User: The target is centrosomal protein of 44 kDa from Panpulmonata.

Target sequence: MATGDIKNNIKQLQHELKAAKYPETIDVDGLVNGSPKAYLGIYHYLFTQYSTNFNTDITNSNNELYGKSDMRFMEAVYKILRDMFDYKPQINREQFFSSGYVERKVIMATDILRLVRSAYKPPKSSTFKVAITKEDKKISQKVSISNHN

Starting binder: SEQARLWRQLYALEAQMKQLHDVGERLRARLLRLRAQPRSEETLREIAETLERIAEYKRRYEEVYERAAVVTEKLLAVMAAQ

Folding the sequences together gives this model.
């Protein structure tokens, strides 16, 4: 119902995503429609890729995020928010997975980005994770052409 | 119950994702070791083979993840109907 508020809220969320060095094209349509998948993309980045110091602290707090379905991933995210940030989300897990609560989902994502960004700095380069390099891809293409076709 | 069956499916898919993730991480560690070695025809071949295995395990992980997403949707629908 608050369409003017939603546009401003999305604008603020986009600003926070850019500041967090979010590496994908932002799914604005999904965010505006309350799509859980759009928000999950943000949380997967923020909680698993944004900061190695954050990942270390998550592990040290007896939390694990890998090999989880989306419902169990969000359960773990909510636990991390409570344990590490004393943050109480405006919506519960069931509400997060519904198509509604769009304004609350946007505000929650913005709040969480701000919390994590204030406590942890992004990597100087998004390439510091163990990544497949341009040289590795070049090598792989050479061998694949000769071996597999 | 239907809900109980869906939870069992979801947990089994999560176990598969965890196994695939663990293998992928070991392959990435191997890739790092190979990158540190002097370049030879053998080392380059091993790098290419390792890259192929990484891509395969990533694809398999993604397939299981998508199957888990389908089960999740069904589970949410059953829970909402109660």
């Amino acid at each position: 119902m608050a369409t003017g508020d939603i546009k401003n809220n999305i604008k603020q969320l986009q600003h926070e995503l850019k500041a967090a060095k979010y590496p994908e094209t932002i799914d604005v349509d999904g965010l505006v429609n309350g799509s859980p998948k759009a928000y999950l993309g943000i949380y997967h980045y923020l909680f698993t890729q944004y900061s190695t110091n954050f990942n270390t602290d998550i592990t040290n707090s007896n939390n694990e995020l890998y090999g989880k379905s989306d419902m169990r991933f969000m359960e773990a995210v909510y636990k991390i928010l409570r344990d590490m940030f004393d943050y109480k989300p405006q919506i519960n897990r069931e509400q997060f997975f519904s198509s509604g609560y769009v304004e609350r989902k946007v505000i929650m994502a913005t709040d969480i980005l701000r919390l994590v960004r204030s406590a942890y700095k992004p990597p100087k380069s998004s390439t510091f994770k163990v990544a497949i390099t341009k040289e590795d891809k070049k090598i792989s293409q050479k061998v694949s052409i000769s071996n597999h076709n | 119950s239907e809900q109980a069956r869906l939870w069992r499916q979801l947990y089994a898919l999560e176990a598969q994702m965890k196994q695939l993730h663990d293998v992928g991480e070991r392959l990435r560690a191997r890739l790092l070791r190979l990158r540190a070695q002097p370049r030879s025809e053998e080392t380059l071949r091993e790098i290419a083979e390792t890259l192929e295995r990484i891509a395969e395990y990533k694809r398999r992980y993604e397939e299981v993840y998508e199957r888990a997403a389908v089960v999740t949707e069904k589970l949410l629908a059953v829970m909402a109907a109660q």

Reply: All structures and binding effects discussed here are computed predictions, not measurements.

User: What does Glu62→Arg do in the binder's second helix?

Reply: It is predicted to boost binding, and this variant becomes the template. Neither side chain holds a steady contact with the target. Elsewhere, binder Lys18 loses its salt bridge to target Glu64, and binder Arg35 its hydrogen bond to the target's Ala131 backbone, so the contacts don't explain the gain.

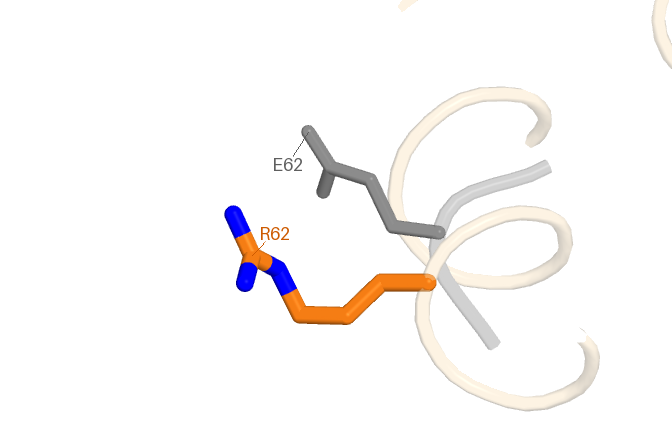
Glu62→Arg, with the old side chain gray and the new one orange; target residues, blue in these close-ups, are too distant to appear. These views use one predicted model apiece and draw its polar contacts as dashes; the text follows the consensus of the predictions, so the two can differ.

User: What about Tyr11→Arg and Gly24→Ile in the first helix, with Leu44→Arg in the second?

Reply: Predicted binding is much stronger, making this the new template. Ile24 packs against target Asn149, where glycine offered no side chain. Tyr11 rested on target Arg72 and Leu44 on target Ile139, but neither new arginine finds a steady partner. The binder shifts, and its Arg39, Ile47 and Ala48 release target Glu135, Ile139 and Val143, respectively. The new placement may suit it better, though no single swap can take the credit.

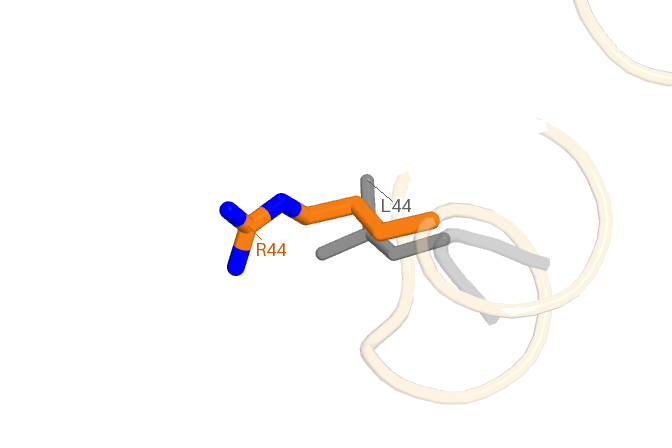
Leu44→Arg, with the old binder laid onto the new pose and no target residue nearby.

User: Next are Lys18→Arg and Asp22→Arg in the first helix, and Thr43→Val in the second.

Reply: The variant scores level with the template, which stays. Arg18 packs on target Gly67, which lysine only grazed, while positions 22 and 43 remain without steady contacts. The pose moves, letting binder Arg62 pack on target His148 and hydrogen-bond to its backbone, but the added contacts bring no net gain.

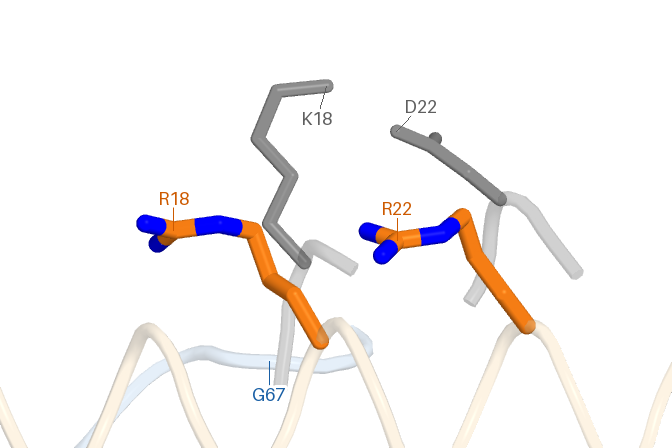
Lys18→Arg and Asp22→Arg, shown with target Gly67.

User: And Thr43→Val alone?

Reply: Predicted binding is essentially unchanged, so the swap is not kept. Trading a hydroxyl for a methyl probably matters little where neither residue engages the target.

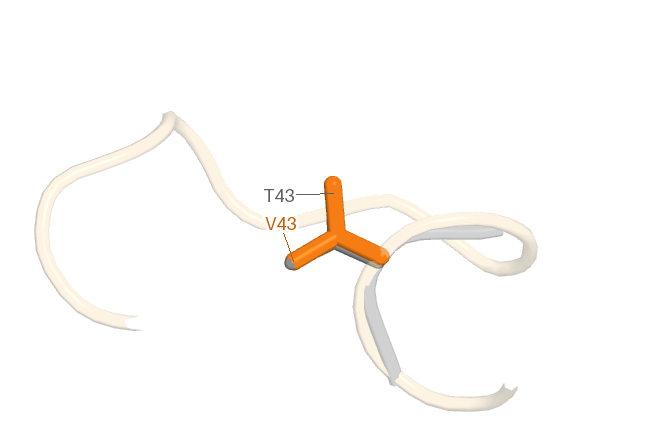
Thr43→Val, with the old binder laid onto the new pose and no target residue nearby.

User: How does first-helix Arg28→Gln fare with second-helix Tyr65→Phe and Leu75→Phe?

Reply: Together they are expected to reduce affinity sharply, and the variant has no reliable placement on the target. In the template, Arg28 packs on target His148 and Asn149 and hydrogen-bonds to their backbones, while Leu75 touches target Met71. Tyr65 lies against target His44, Asp70 and Ile145, hydrogen-bonding to the histidine and aspartate. Phenylalanine lacks the hydroxyl for those bonds, a plausible but unisolated cause.

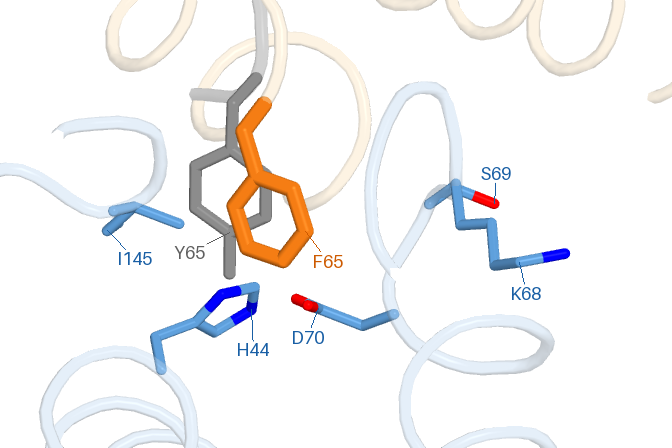
Tyr65→Phe laid onto the template's pose, near target His44, Asp70 and Ile145.

User: What happens with Thr72→Ala in the second helix?

Reply: This swap is predicted to diminish binding greatly. Binder Thr72 packs against target Met71, and with alanine no dependable pose emerges. The smaller side chain may leave the methionine poorly supported.

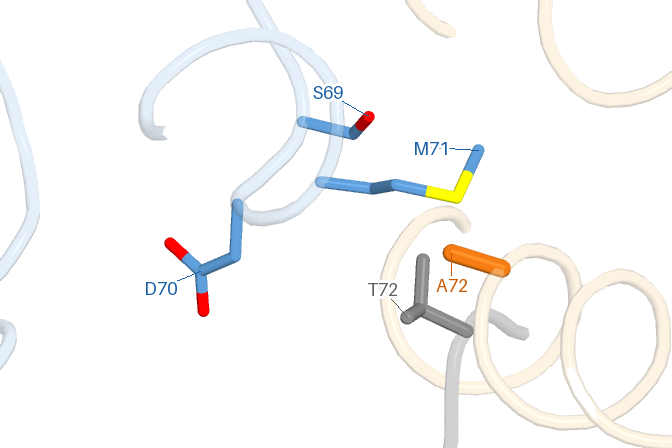
Thr72→Ala beside target Ser69, Asp70 and Met71.

User: Suppose we combine Trp7→Met and Lys18→Arg in the first helix with Arg60→Gln in the second.

Reply: They are expected neither to help nor to hurt, and the template stands. Met7 loses the tryptophan's packing on target Met71, and binder Leu75 also leaves that residue as the pose shifts. Arg18 gains packing on target Gly67 but approaches the like charge of target Arg72. Position 60 has no steady contact either way. These effects may offset one another, or each may be small.

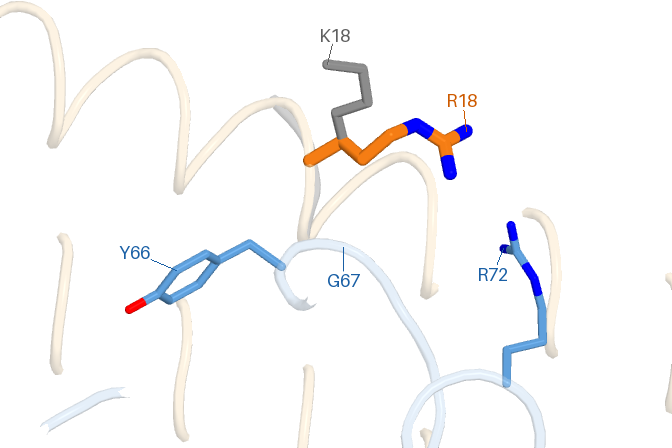
Lys18→Arg near target Tyr66, Gly67 and Arg72, with the old binder laid onto the new pose.

User: What about Met17→Thr in the first helix?

Reply: Predicted binding is far weaker, with no trustworthy pose. The binder's long, flexible Met17 lies against target loop residues Gly67 and Lys68. Threonine is short and branched, so it probably cannot reach across that surface, and it also suits a helix less well.

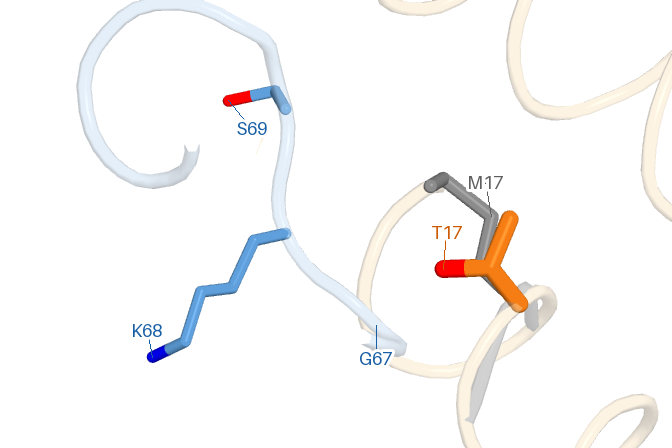
Met17→Thr laid onto the template's pose, beside target Gly67, Lys68 and Ser69.

User: And Leu75→Ser in the second helix?

Reply: It scores about the same as the template and is not adopted. Serine gives up the leucine's packing on target Met71, and the binder shifts so that its Leu10 leaves target Ser69. Both contacts appear dispensable.

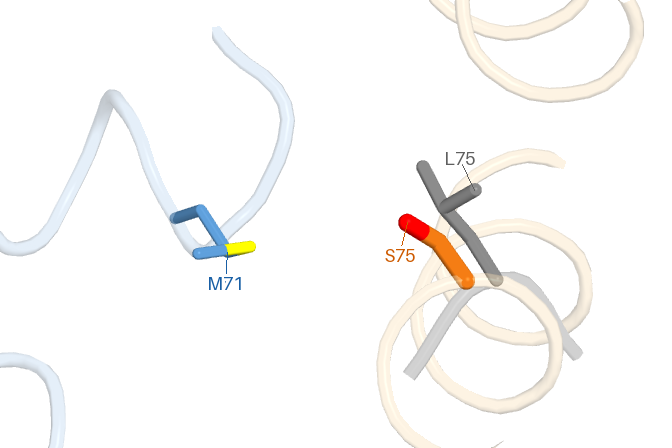
Leu75→Ser beside target Met71.

User: What comes of Lys58→Ala, Tyr61→Trp and Arg62→Lys, all in the second helix?

Reply: The combination is expected to hurt binding. Lys58 packed on target Asn147 and hydrogen-bonded to its backbone, whereas alanine only brushes target Phe128. Tyr61 bonded to the target's Gly67 backbone and packed on Ser146; tryptophan instead does both with target Tyr66. Lys62 loses the arginine's faint contact with target residues 142 to 145. The pose changes, and binder Met17 slips off target Lys68. Weaker anchoring to these loops may be responsible, but the swaps cannot be separated.

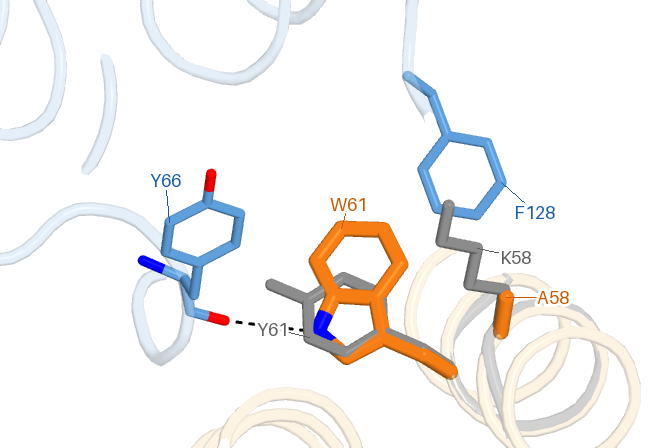
Lys58→Ala and Tyr61→Trp near target Tyr66 and Phe128, with the old binder laid onto the new pose.

User: What does glutamine do at binder position 72, as Thr72→Gln?

Reply: It scores below the template. Glutamine keeps the packing on target Met71, adds packing on Asp70 and hydrogen-bonds to both backbones, but the binder moves. Taken with the alanine result, this suggests that a snug fit here matters more than extra hydrogen bonds.

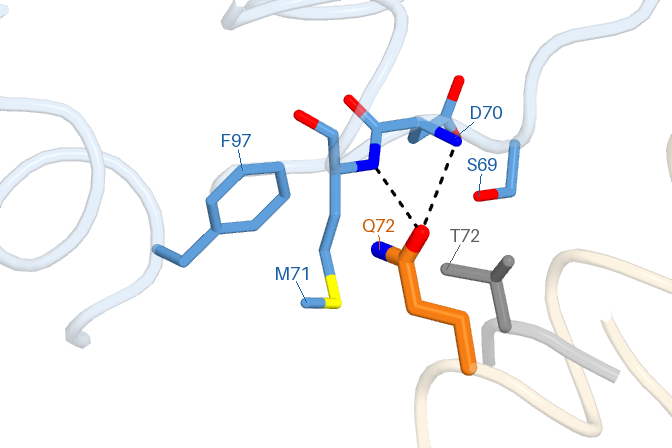
Thr72→Gln among target Ser69, Asp70, Met71 and Phe97.

User: Consider Glu14→Asn and Glu25→Asp in the first helix, plus Leu76→Phe in the second.

Reply: Expected affinity falls steeply, and no convincing pose remains. In the template, Glu14 packs along target Gly67, Lys68, Ser69 and Arg72, hydrogen-bonds to the serine's backbone and side chain, and forms a salt bridge with the arginine. Shorter, neutral asparagine is unlikely to reproduce that. Phenylalanine could also crowd the spot where Leu76 meets target Met71 and Phe97. Glu25 has no steady contact to lose.

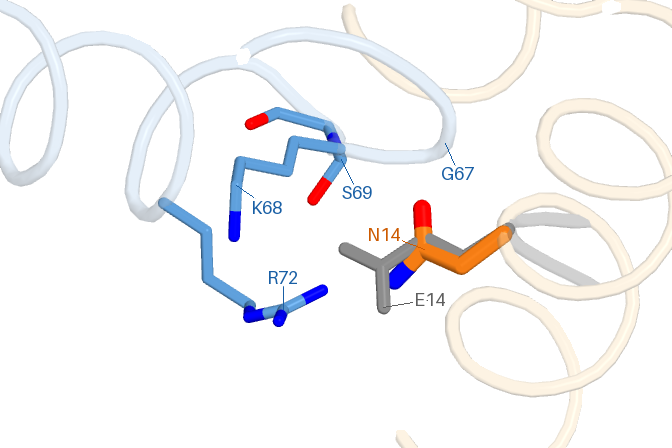
Glu14→Asn laid onto the template's pose, near target Gly67, Lys68, Ser69 and Arg72.

User: How about Ile24→Gln in the first helix?

Reply: Predicted binding holds roughly steady, and the template is retained. The pose shifts and glutamine drops the isoleucine's packing on target Asn149. That contact therefore seems unlikely to explain the large gain when Ile24 arrived.

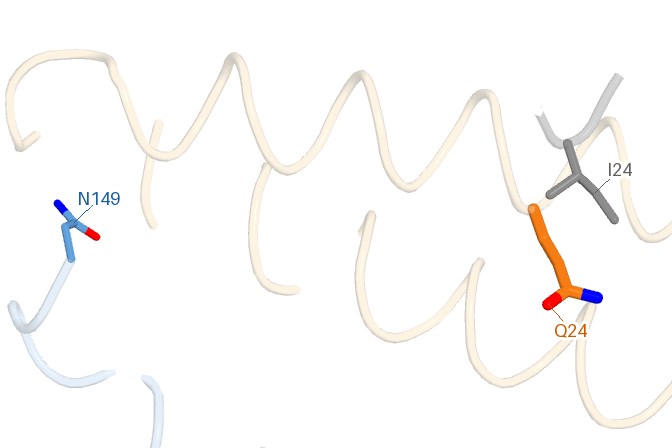
Ile24→Gln beside target Asn149.

User: What if the binder takes Glu14→Lys, Lys58→Leu and Arg62→Glu?

Reply: That variant scores far below the template and cannot be placed with confidence. Lys14 would put a positive charge by target Arg72, replacing attraction with repulsion. Leucine cannot make Lys58's side-chain hydrogen bond to target Asn147, and Glu62 undoes an earlier favorable swap. Any of these could contribute.

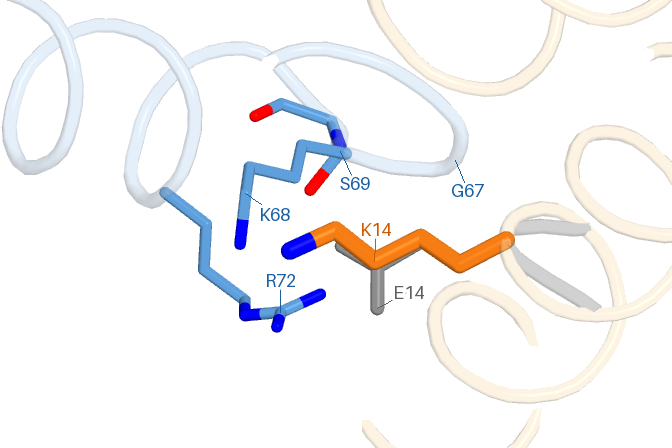
Glu14→Lys laid onto the template's pose, near target Ser69 and Arg72.

User: And Glu14→Met with Lys58→Asp and Arg62→Glu?

Reply: These too are predicted to diminish binding severely, leaving the pose uncertain. Methionine has the length but not the carboxylate to pair with target Ser69 and Arg72. Aspartate cannot donate a hydrogen bond to the target's Asn147 backbone, and position 62 again loses its arginine, so the blame stays unassigned.

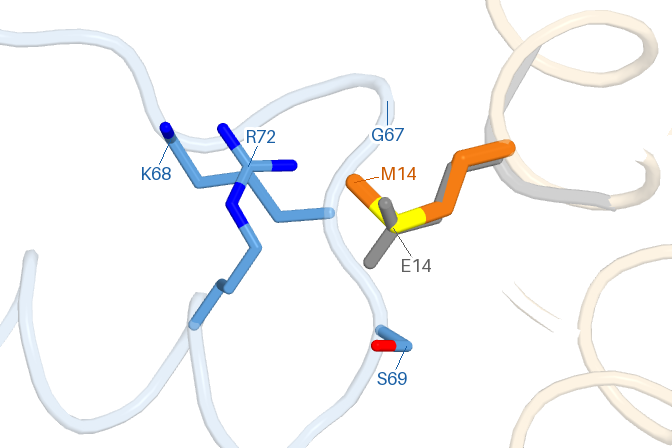
Glu14→Met laid onto the template's pose, near target Ser69 and Arg72.

User: What does Arg28→Asp do in the first helix?

Reply: Expected affinity hardly changes, and the swap is set aside. The binder shifts, and aspartate keeps none of the arginine's packing or backbone hydrogen bonds with target His148 and Asn149. This hold on the end of the target chain looks optional, which points suspicion for the earlier Arg28→Gln variant toward its phenylalanine swaps.

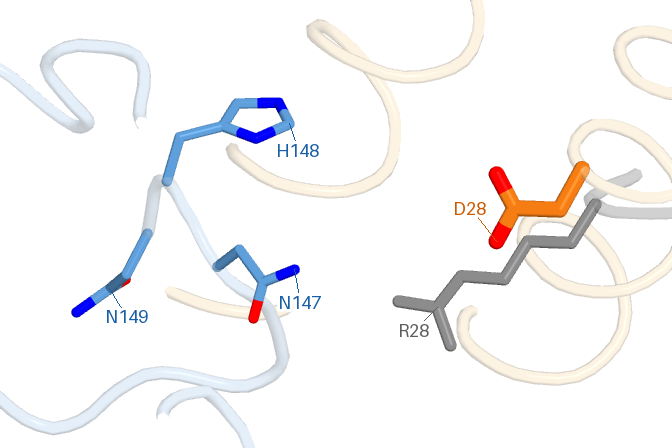
Arg28→Asp near target Asn147, His148 and Asn149.

User: And Glu25→Tyr, in the same helix?

Reply: Predicted binding is weaker. Neither residue contacts the target steadily, but binder Tyr65 loses its hydrogen bond and packing with target His44, while binder Lys18 regains a salt bridge to target Glu64. The cost may thus be indirect, arising at Tyr65.

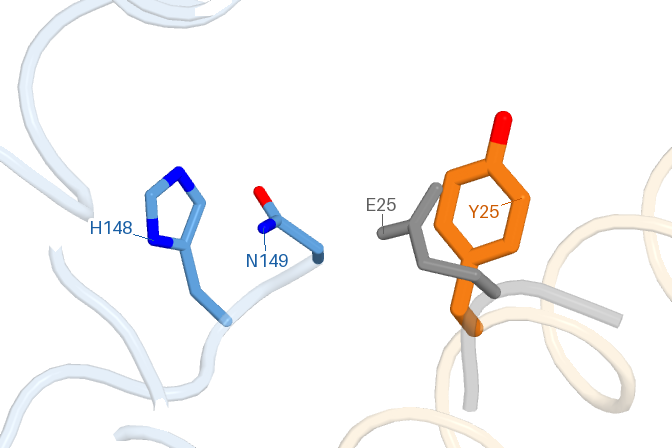
Glu25→Tyr near target His148 and Asn149.

User: What about Glu14→Gln, Tyr61→Phe and Leu76→Gln in the binder?

Reply: They are expected to hurt binding badly, and no pose is well supported. Gln14 keeps glutamate's shape but lacks the charge for target Arg72. Phe61 lacks the hydroxyl that bonds to the target's Gly67 backbone, and Gln76 brings a polar group to the hydrophobic pair of target Met71 and Phe97. Each is a plausible liability.

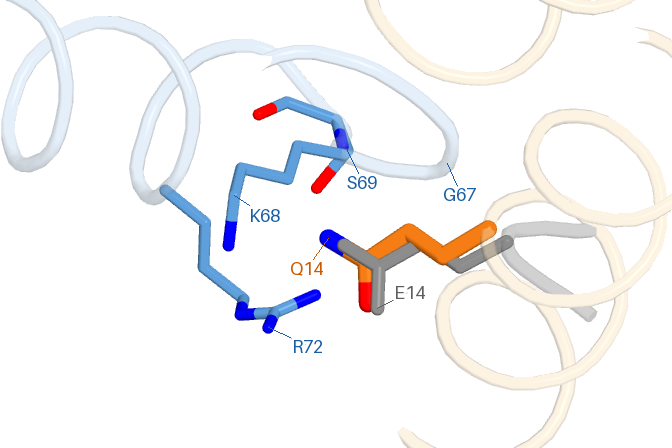
Glu14→Gln laid onto the template's pose, near target Ser69 and Arg72.

User: How do the binder swaps Ile24→Met, Glu25→Asp and Thr72→Val turn out?

Reply: The variant scores much lower than the template, without a credible pose. Ile24's contact with target Asn149 was dispensable, so valine against target Met71 is a suspect: it matches threonine's size but lacks its hydroxyl. Asp25 could matter too, since that position has proved sensitive despite making no steady contact.

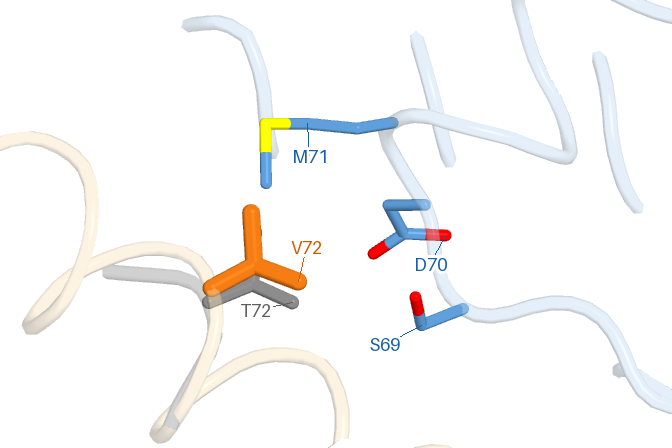
Thr72→Val laid onto the template's pose, beside target Ser69, Asp70 and Met71.

User: Which design is best overall?

Reply: It is the template carrying Tyr11→Arg, Gly24→Ile, Leu44→Arg and Glu62→Arg. It scores far above the starting binder, and its interface is predicted with confidence.

Final sequence: SEQARLWRQLRALEAQMKQLHDVIERLRARLLRLRAQPRSEETRREIAETLERIAEYKRRYREVYERAAVVTEKLLAVMAAQ

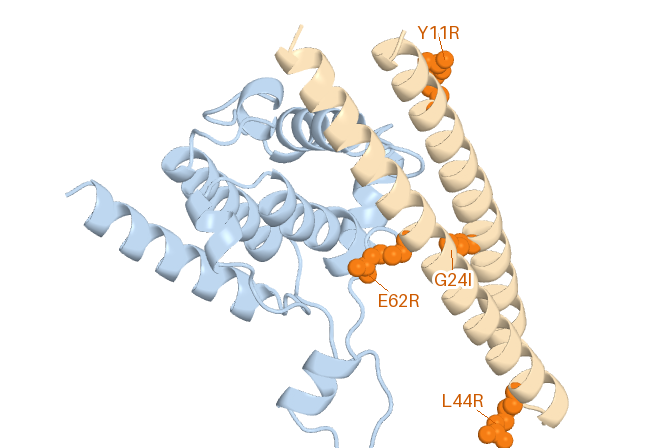
The final complex, with the target pale blue, the binder pale orange and side chains that differ from the start as orange spheres.

User: What does this target want from a binder?

Reply: The predictions favor a close fit along the target's stretch from Tyr66 to Arg72. The clearest evidence is for a long, nonpolar methionine at binder position 17, against target Gly67 and Lys68, and a compact threonine at binder position 72, against target Met71.

They also appear to favor binder Glu14 for target Ser69 and Arg72, binder Tyr65 for target His44 and Asp70, and binder Leu76 for target Met71 and Phe97. Binder Tyr61 and Lys58 supply hydrogen bonds to the target's Gly67 and Asn147 backbones. All of these were changed only in combination, so their individual importance is inferred.

Binder Arg62 is favored over glutamate for reasons the contacts leave open, and Arg11, Ile24 and Arg44 are favored as a group. Binder positions 24, 28, 43 and 75 each tolerate the single swap tried there. The predictions argue against shortening Met17, shrinking or enlarging Thr72 and putting tyrosine at binder position 25, and probably against removing Glu14's charge or the hydroxyls of Tyr61 and Tyr65.